# Antibody Substitutions Against a Bacterial DUF2007 Domain-Containing Protein

The target, a bacterial DUF2007 domain-containing protein: MQTYMAHDSIITIRTFNNLAEASIIQNKLANEGIESFIENENVMGLNPSGGVELKVLAQDERSARLIVEE

The starting antibody Fv, numbered sequentially along each chain: VH: QVQLVQSGAEVKKPGASVKVSCKASGYTFTDYYMNWVRQAPGQGLEWMGEIQIKKDIIYYDEKFQGRVTMTRDTSISTAYMELSRLRSDDTAVYYCARSGETLEDKMAYWGQGTTVTVSS VL: DIQMTQSPSFLSASVGDRVTITCRASQSILKGVAWYQQKPEKAPKRLIYKASNLASGVPSRFSGSGSGTEFTLTISSLQPEDFATYYCQQLFGPLLTFGQGTKLEIK

Every structure and binding outcome here is a computed prediction, and nothing has been measured.

## The CDR-L3 and CDR-H2 loops

Problem: What does light-chain P94A do to the binder's predicted affinity?

Solution: It raises the predicted affinity, and this mutant becomes the reference, the best design so far and the base for further substitutions. The starting antibody cannot be placed reliably on the target, but now A94 in CDR-L3 rests against target Q59 and hydrogen-bonds through its backbone to target R62. Alanine has the backbone NH that proline lacks and constrains the loop less, and either feature may explain the gain.

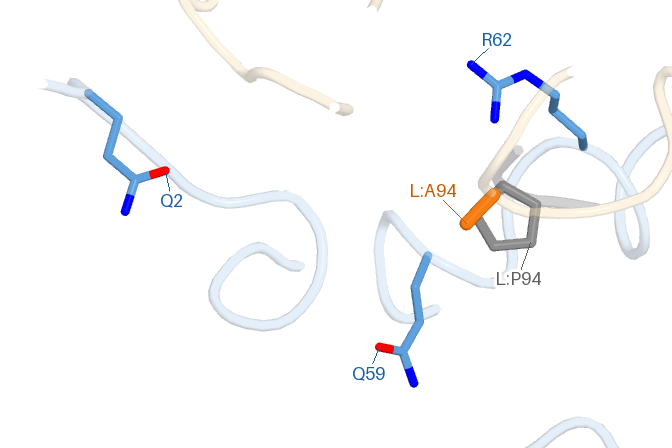
Light-chain P94A near target Q2, Q59 and R62, with the old side chain gray, the new one orange and target residues blue. Here and below, any dashes link polar atoms that lie close in one sampled model; the text follows the consensus of the predictions, so the two can differ.

Problem: Is there any predicted binding benefit from heavy-chain I57V with light-chain F92D?

Solution: None, the pair is a large predicted liability. In the reference, I57 in CDR-H2 lies against target A6 and S9, while F92 in CDR-L3 covers S63 and L66 of the target's helix and shares a backbone hydrogen bond with S63. The mutant has no dependable pose. Both substitutions remove nonpolar surface, so either could be responsible.

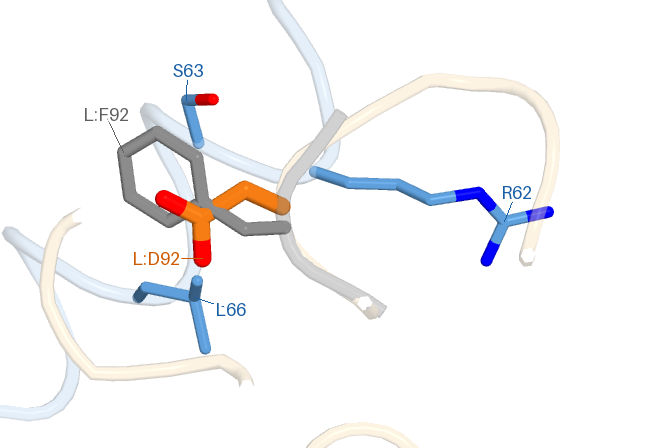
Light-chain F92D beside target R62, S63 and L66.

## The light chain along the target's helix

Problem: Suppose light-chain L91A is introduced. What happens to binding?

Solution: It is predicted to weaken. L91 in CDR-L3 only grazes target R62 and L66, yet with alanine there the complex becomes uncertain. The leucine's bulk may fill space or support the loop.

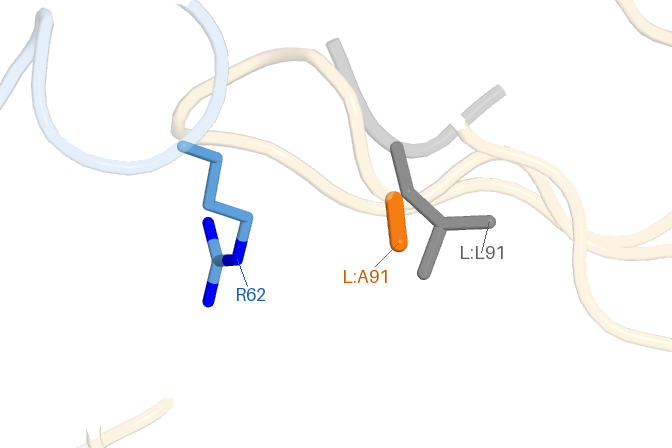
Light-chain L91A next to target R62.

Problem: Tell me plainly, does light-chain F92M help or harm predicted binding?

Solution: It harms predicted binding severely. Replacing the ring that lies on target S63 and L66 is enough by itself to leave the antibody without a reliable placement. Methionine is also hydrophobic, which suggests that this site needs phenylalanine's flat, rigid shape.

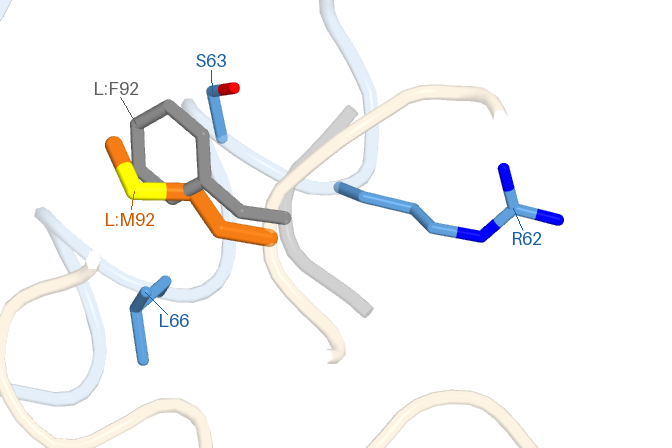
Light-chain F92M with target R62, S63 and L66.

Problem: Would light-chain G32W hurt how this binder sticks to the target?

Solution: Yes, it is predicted to hurt a great deal. G32 in CDR-L1 just brushes target L66, and the mutant finds no convincing pose. Glycine has no side chain, so the large indole probably demands room that the helix occupies.

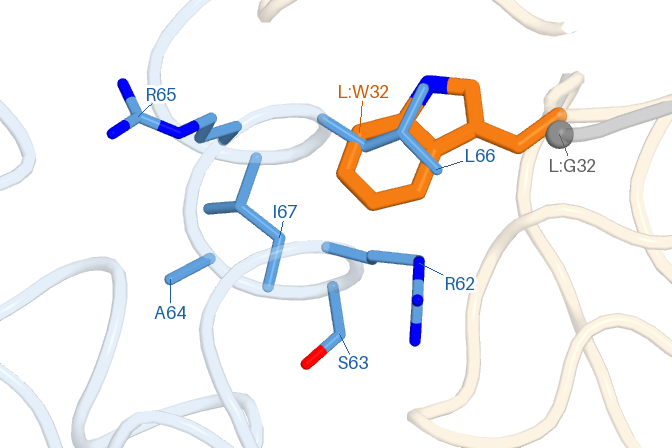
Light-chain G32W laid onto the reference pose, with target R62 through I67.

Problem: Is light-chain K31I a gain-of-affinity substitution in the model?

Solution: No, it sharply reduces predicted affinity. K31 in CDR-L1 makes only glancing contact with target L66, and the mutant's position is unresolved. So little contact does not explain so large a loss.

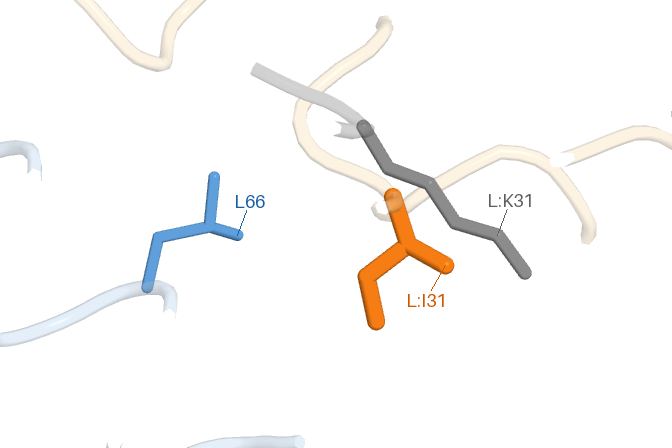
Light-chain K31I near target L66.

Problem: What do light-chain F92D and L96H together do to predicted affinity?

Solution: They lower it greatly in the model, and no trustworthy pose remains. In the reference, F92 covers target S63 and L66, and L96, also in CDR-L3, leans on target R62. Polar replacements probably suit this packing poorly, though their separate costs are unknown.

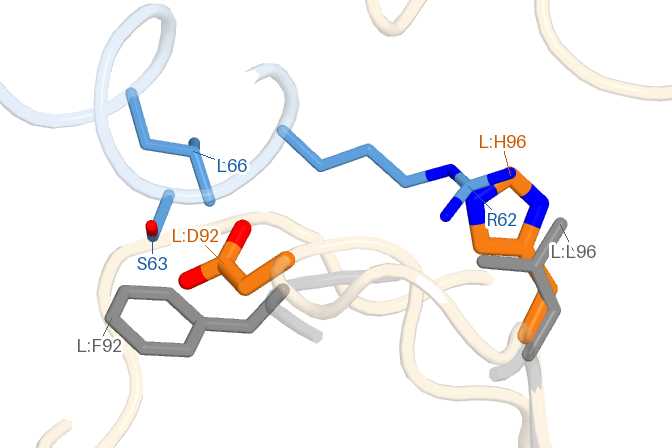
Light-chain F92D and L96H laid onto the reference pose, with target R62, S63 and L66.

Problem: Does binding benefit from light-chain L91Y with L95D?

Solution: Yes, there is a large predicted benefit, and both substitutions join the reference. Where L91 skimmed the helix, Y91 presses against target R62 and makes a backbone hydrogen bond to it. Position 95 hardly touches R62 as either residue, although aspartate's charge may complement the arginine. The contacts point toward the tyrosine, but no mutant isolates it.

The heavy chain adjusts too. Its Y33 gains packing with target E61, its E101 gains a backbone hydrogen bond to target R65, its Y59 leaves target A58 for Q59, and its Q52 loses a hydrogen bond to target E61.

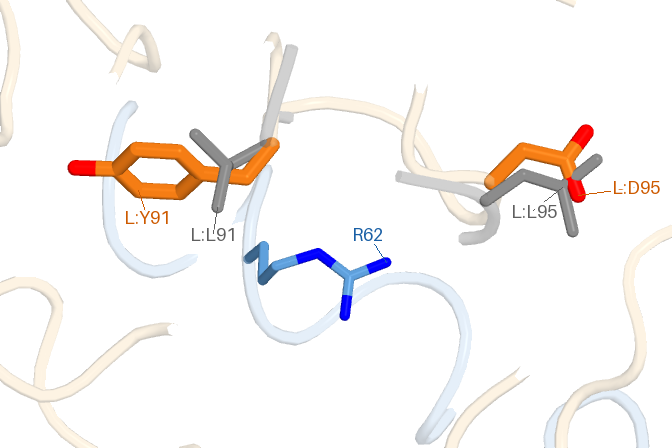
Light-chain L91Y and L95D around target R62.

## CDR-H3 and the neighboring light-chain loops

Problem: Suppose heavy-chain L103E and light-chain G32I go in together. How does binding respond?

Solution: It is expected to weaken drastically. L103 in CDR-H3 normally nestles among target R65, L66 and E69, with G32 at the edge of L66, but this mutant cannot be placed with confidence. Glutamate may repel E69, and isoleucine may crowd position 32, as proposed for tryptophan.

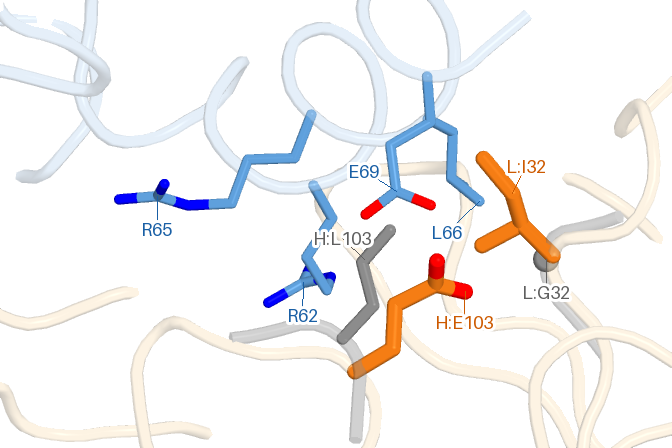
Heavy-chain L103E and light-chain G32I laid onto the reference pose, with target R62, R65, L66 and E69.

Problem: Plainly, do heavy-chain K106G and light-chain D95V help or harm?

Solution: They harm predicted binding. K106 in CDR-H3 lies along target R62, whereas glycine keeps no steady contact. V95 trades a faint touch on R62 for contact with target Q2. Heavy-chain L103 also comes away from target R65 and L66, hinting that glycine loosens CDR-H3, though the valine may share the blame.

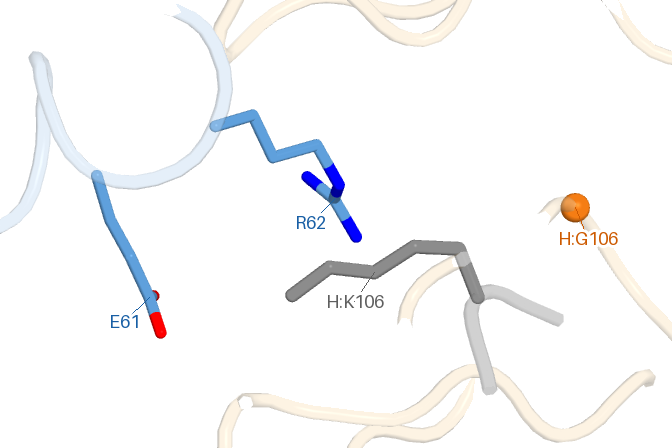
Heavy-chain K106G beside target E61 and R62.

## The heavy chain at the target's N-terminus and helix

Problem: Would heavy-chain D56N with Y59H hurt the binder's hold?

Solution: No, the pair is predicted to help, and both CDR-H2 substitutions enter the reference. N56 keeps aspartate's hydrogen bonds to target T3 and Y4 and adds one to the backbone of target Q2, plausibly because its amide can donate where a carboxylate cannot. H59 stays against target A6 but gives up Q59. Elsewhere in the heavy chain, framework R72 reaches target M1, and Y33 loses its hydrogen bond and packing with target E61. Neither substitution can claim the gain alone.

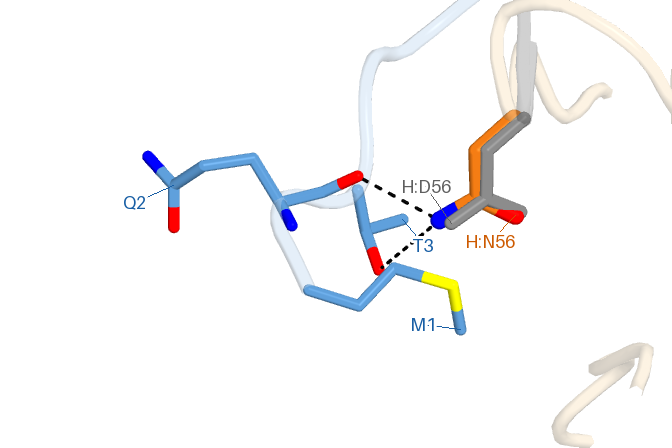
Heavy-chain D56N with target M1, Q2 and T3.

Problem: Is heavy-chain N56D with E101S a gain-of-affinity pair?

Solution: No, it reduces predicted affinity. S101 in CDR-H3 preserves the backbone hydrogen bond to target R65, but position 56 lets go of target Q2, T3 and Y4, and heavy-chain I58 loses its backbone bonds to target Y4 and A6. The damage appears to center on CDR-H2. Still, D56 held this stretch in an earlier reference, so the serine cannot be cleared.

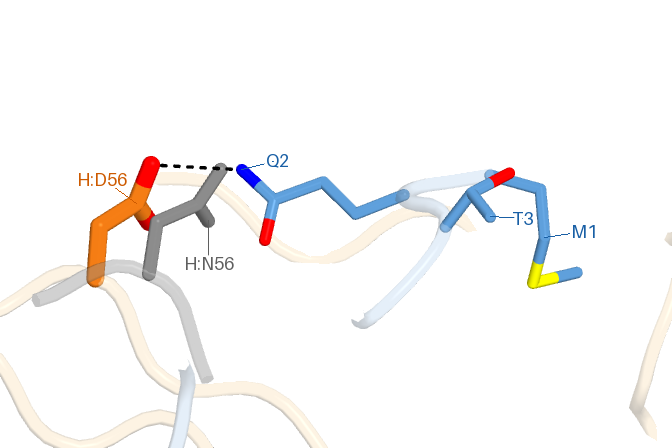
Heavy-chain N56D near target M1, Q2 and T3.

Problem: What do heavy-chain E101W and L103D do to modelled affinity?

Solution: They lower the modelled affinity. W101 exchanges a backbone hydrogen bond to target R65 for packing across target I11, E61 and R65. D103 abandons leucine's packing on the helix and brings a negative charge near target E69. That lost packing and likely repulsion may outweigh anything the tryptophan adds.

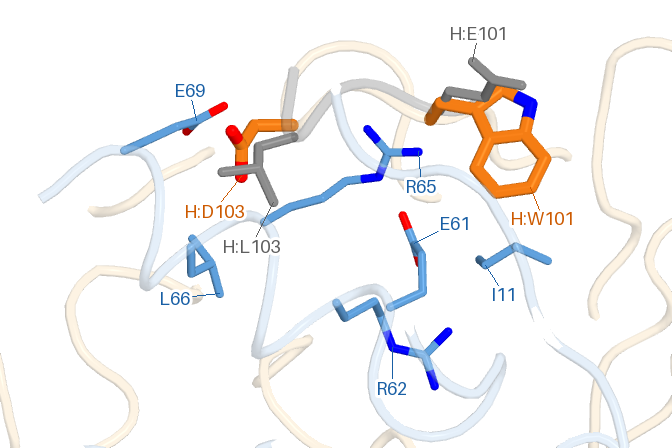
Heavy-chain E101W and L103D among target I11, E61, R62, R65, L66 and E69.

Problem: Is there any benefit from heavy-chain Y33N with N56S?

Solution: Neither benefit nor harm is predicted, so the reference stands. Y33 in CDR-H1 by now only skims target I11 and E61, and N33 makes no lasting contact. S56 loses the hydrogen bonds to target Q2 and T3, but rests on T3 and keeps the backbone bond with target Y4. Backbone pairing may therefore matter more here than asparagine's amide.

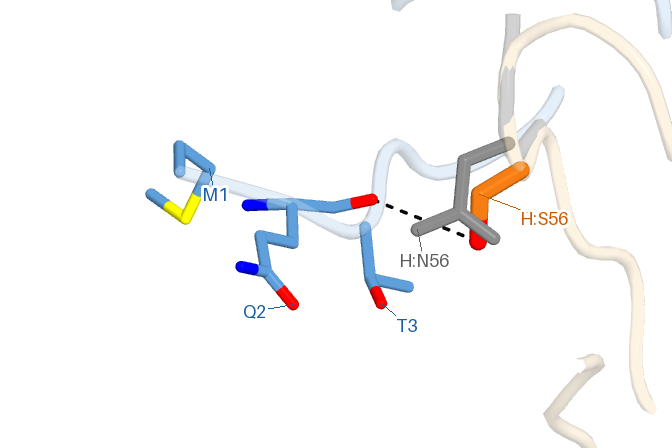
Heavy-chain N56S beside target M1, Q2 and T3.

Problem: Suppose heavy-chain I58M and L103N are introduced. What happens to binding?

Solution: Little change is predicted, and neither is kept. Like isoleucine, M58 touches target T3 and pairs with the backbone of target Y4 and A6. N103 replaces leucine's packing with a hydrogen bond to target E69. A neutral amide can donate to that carboxylate, which may be why this mutant fares better than those with an acid at 103.

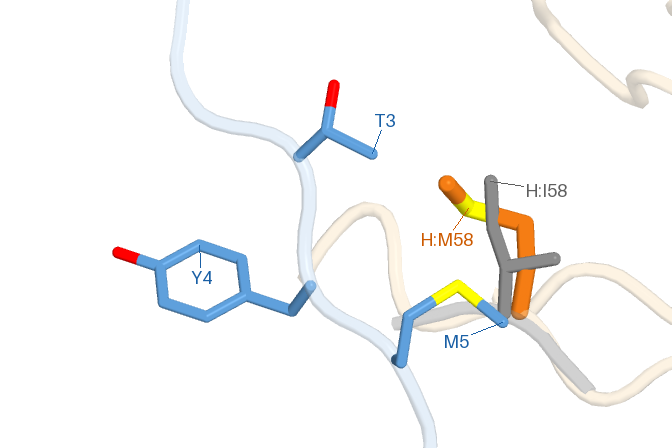
Heavy-chain I58M along target T3, Y4 and M5.

Problem: Tell me plainly, does heavy-chain I58L help or harm?

Solution: Neither, according to the prediction, and the reference keeps I58. Leucine retains the contact with target T3 and both backbone bonds, and also reaches target M5. Main-chain atoms seem to do the work here, leaving some freedom among similar hydrophobic side chains.

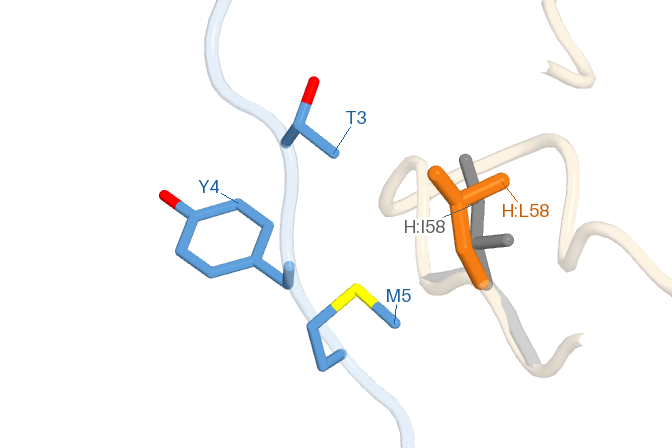
Heavy-chain I58L along target T3, Y4 and M5.

Problem: Would heavy-chain I57M with L103F hurt how the binder sticks?

Solution: Yes, the pair is predicted to hurt. M57 extends beyond target A6 and S9 to Y4 and A58, and F103 meets the same helix residues as leucine. Meanwhile heavy-chain K106 loses its salt bridge with target E61, and heavy-chain E101 gains one with target R65 but approaches the like charge of E61. The altered shapes may disturb this charged network, though the contacts give no clear cause.

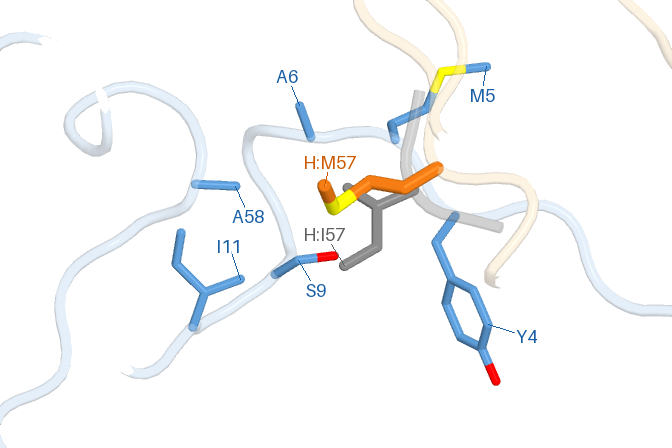
Heavy-chain I57M among target Y4, M5, A6, S9, I11 and A58.

## The whole interface

The best design carries light-chain L91Y, P94A and L95D with heavy-chain D56N and Y59H. It is predicted to bind far better than the start, and its interface is modelled with moderate confidence.

Its sequence: VH: QVQLVQSGAEVKKPGASVKVSCKASGYTFTDYYMNWVRQAPGQGLEWMGEIQIKKNIIHYDEKFQGRVTMTRDTSISTAYMELSRLRSDDTAVYYCARSGETLEDKMAYWGQGTTVTVSS VL: DIQMTQSPSFLSASVGDRVTITCRASQSILKGVAWYQQKPEKAPKRLIYKASNLASGVPSRFSGSGSGTEFTLTISSLQPEDFATYYCQQYFGADLTFGQGTKLEIK

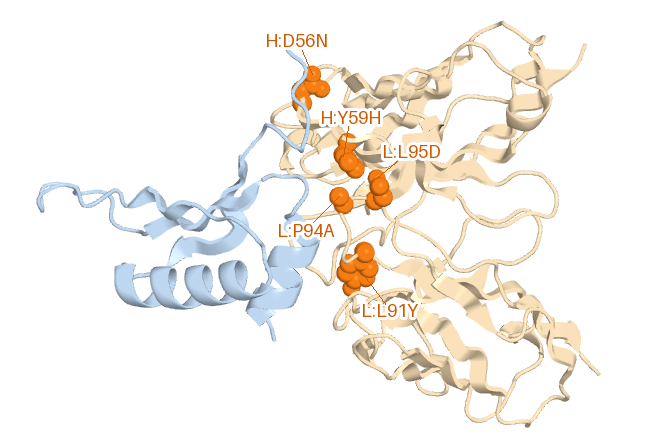
The final complex, with the target pale blue, the binder pale orange and side chains that differ from the start as orange spheres.

On the target's helix, the predictions favor a binder that surrounds R62. Light-chain Y91, G93 and A94 offer it backbone hydrogen bonds, light-chain Y91 and L96 pack against it, and heavy-chain E50 supplies a salt bridge. Target L66 is covered by nonpolar side chains: light-chain L30, the aromatic light-chain F92 and heavy-chain L103, where asparagine also appears tolerable. The helix's acids meet lysines, with heavy-chain K106 at target E61 and light-chain K50 at target E69.

At the target's N-terminus, the predictions favor backbone pairing with Y4 and A6 through heavy-chain positions 56 and 58. A small, neutral polar residue appears to suit 56, and isoleucine, leucine or methionine suits 58, alongside I57 and H59.

In the light chain, the predictions argue against proline at 94, alanine at 91, isoleucine at 31, bulk at 32 and replacing F92. In the heavy chain, where the evidence comes from paired substitutions, they caution against an acid at 103, glycine at 106 and replacing I57.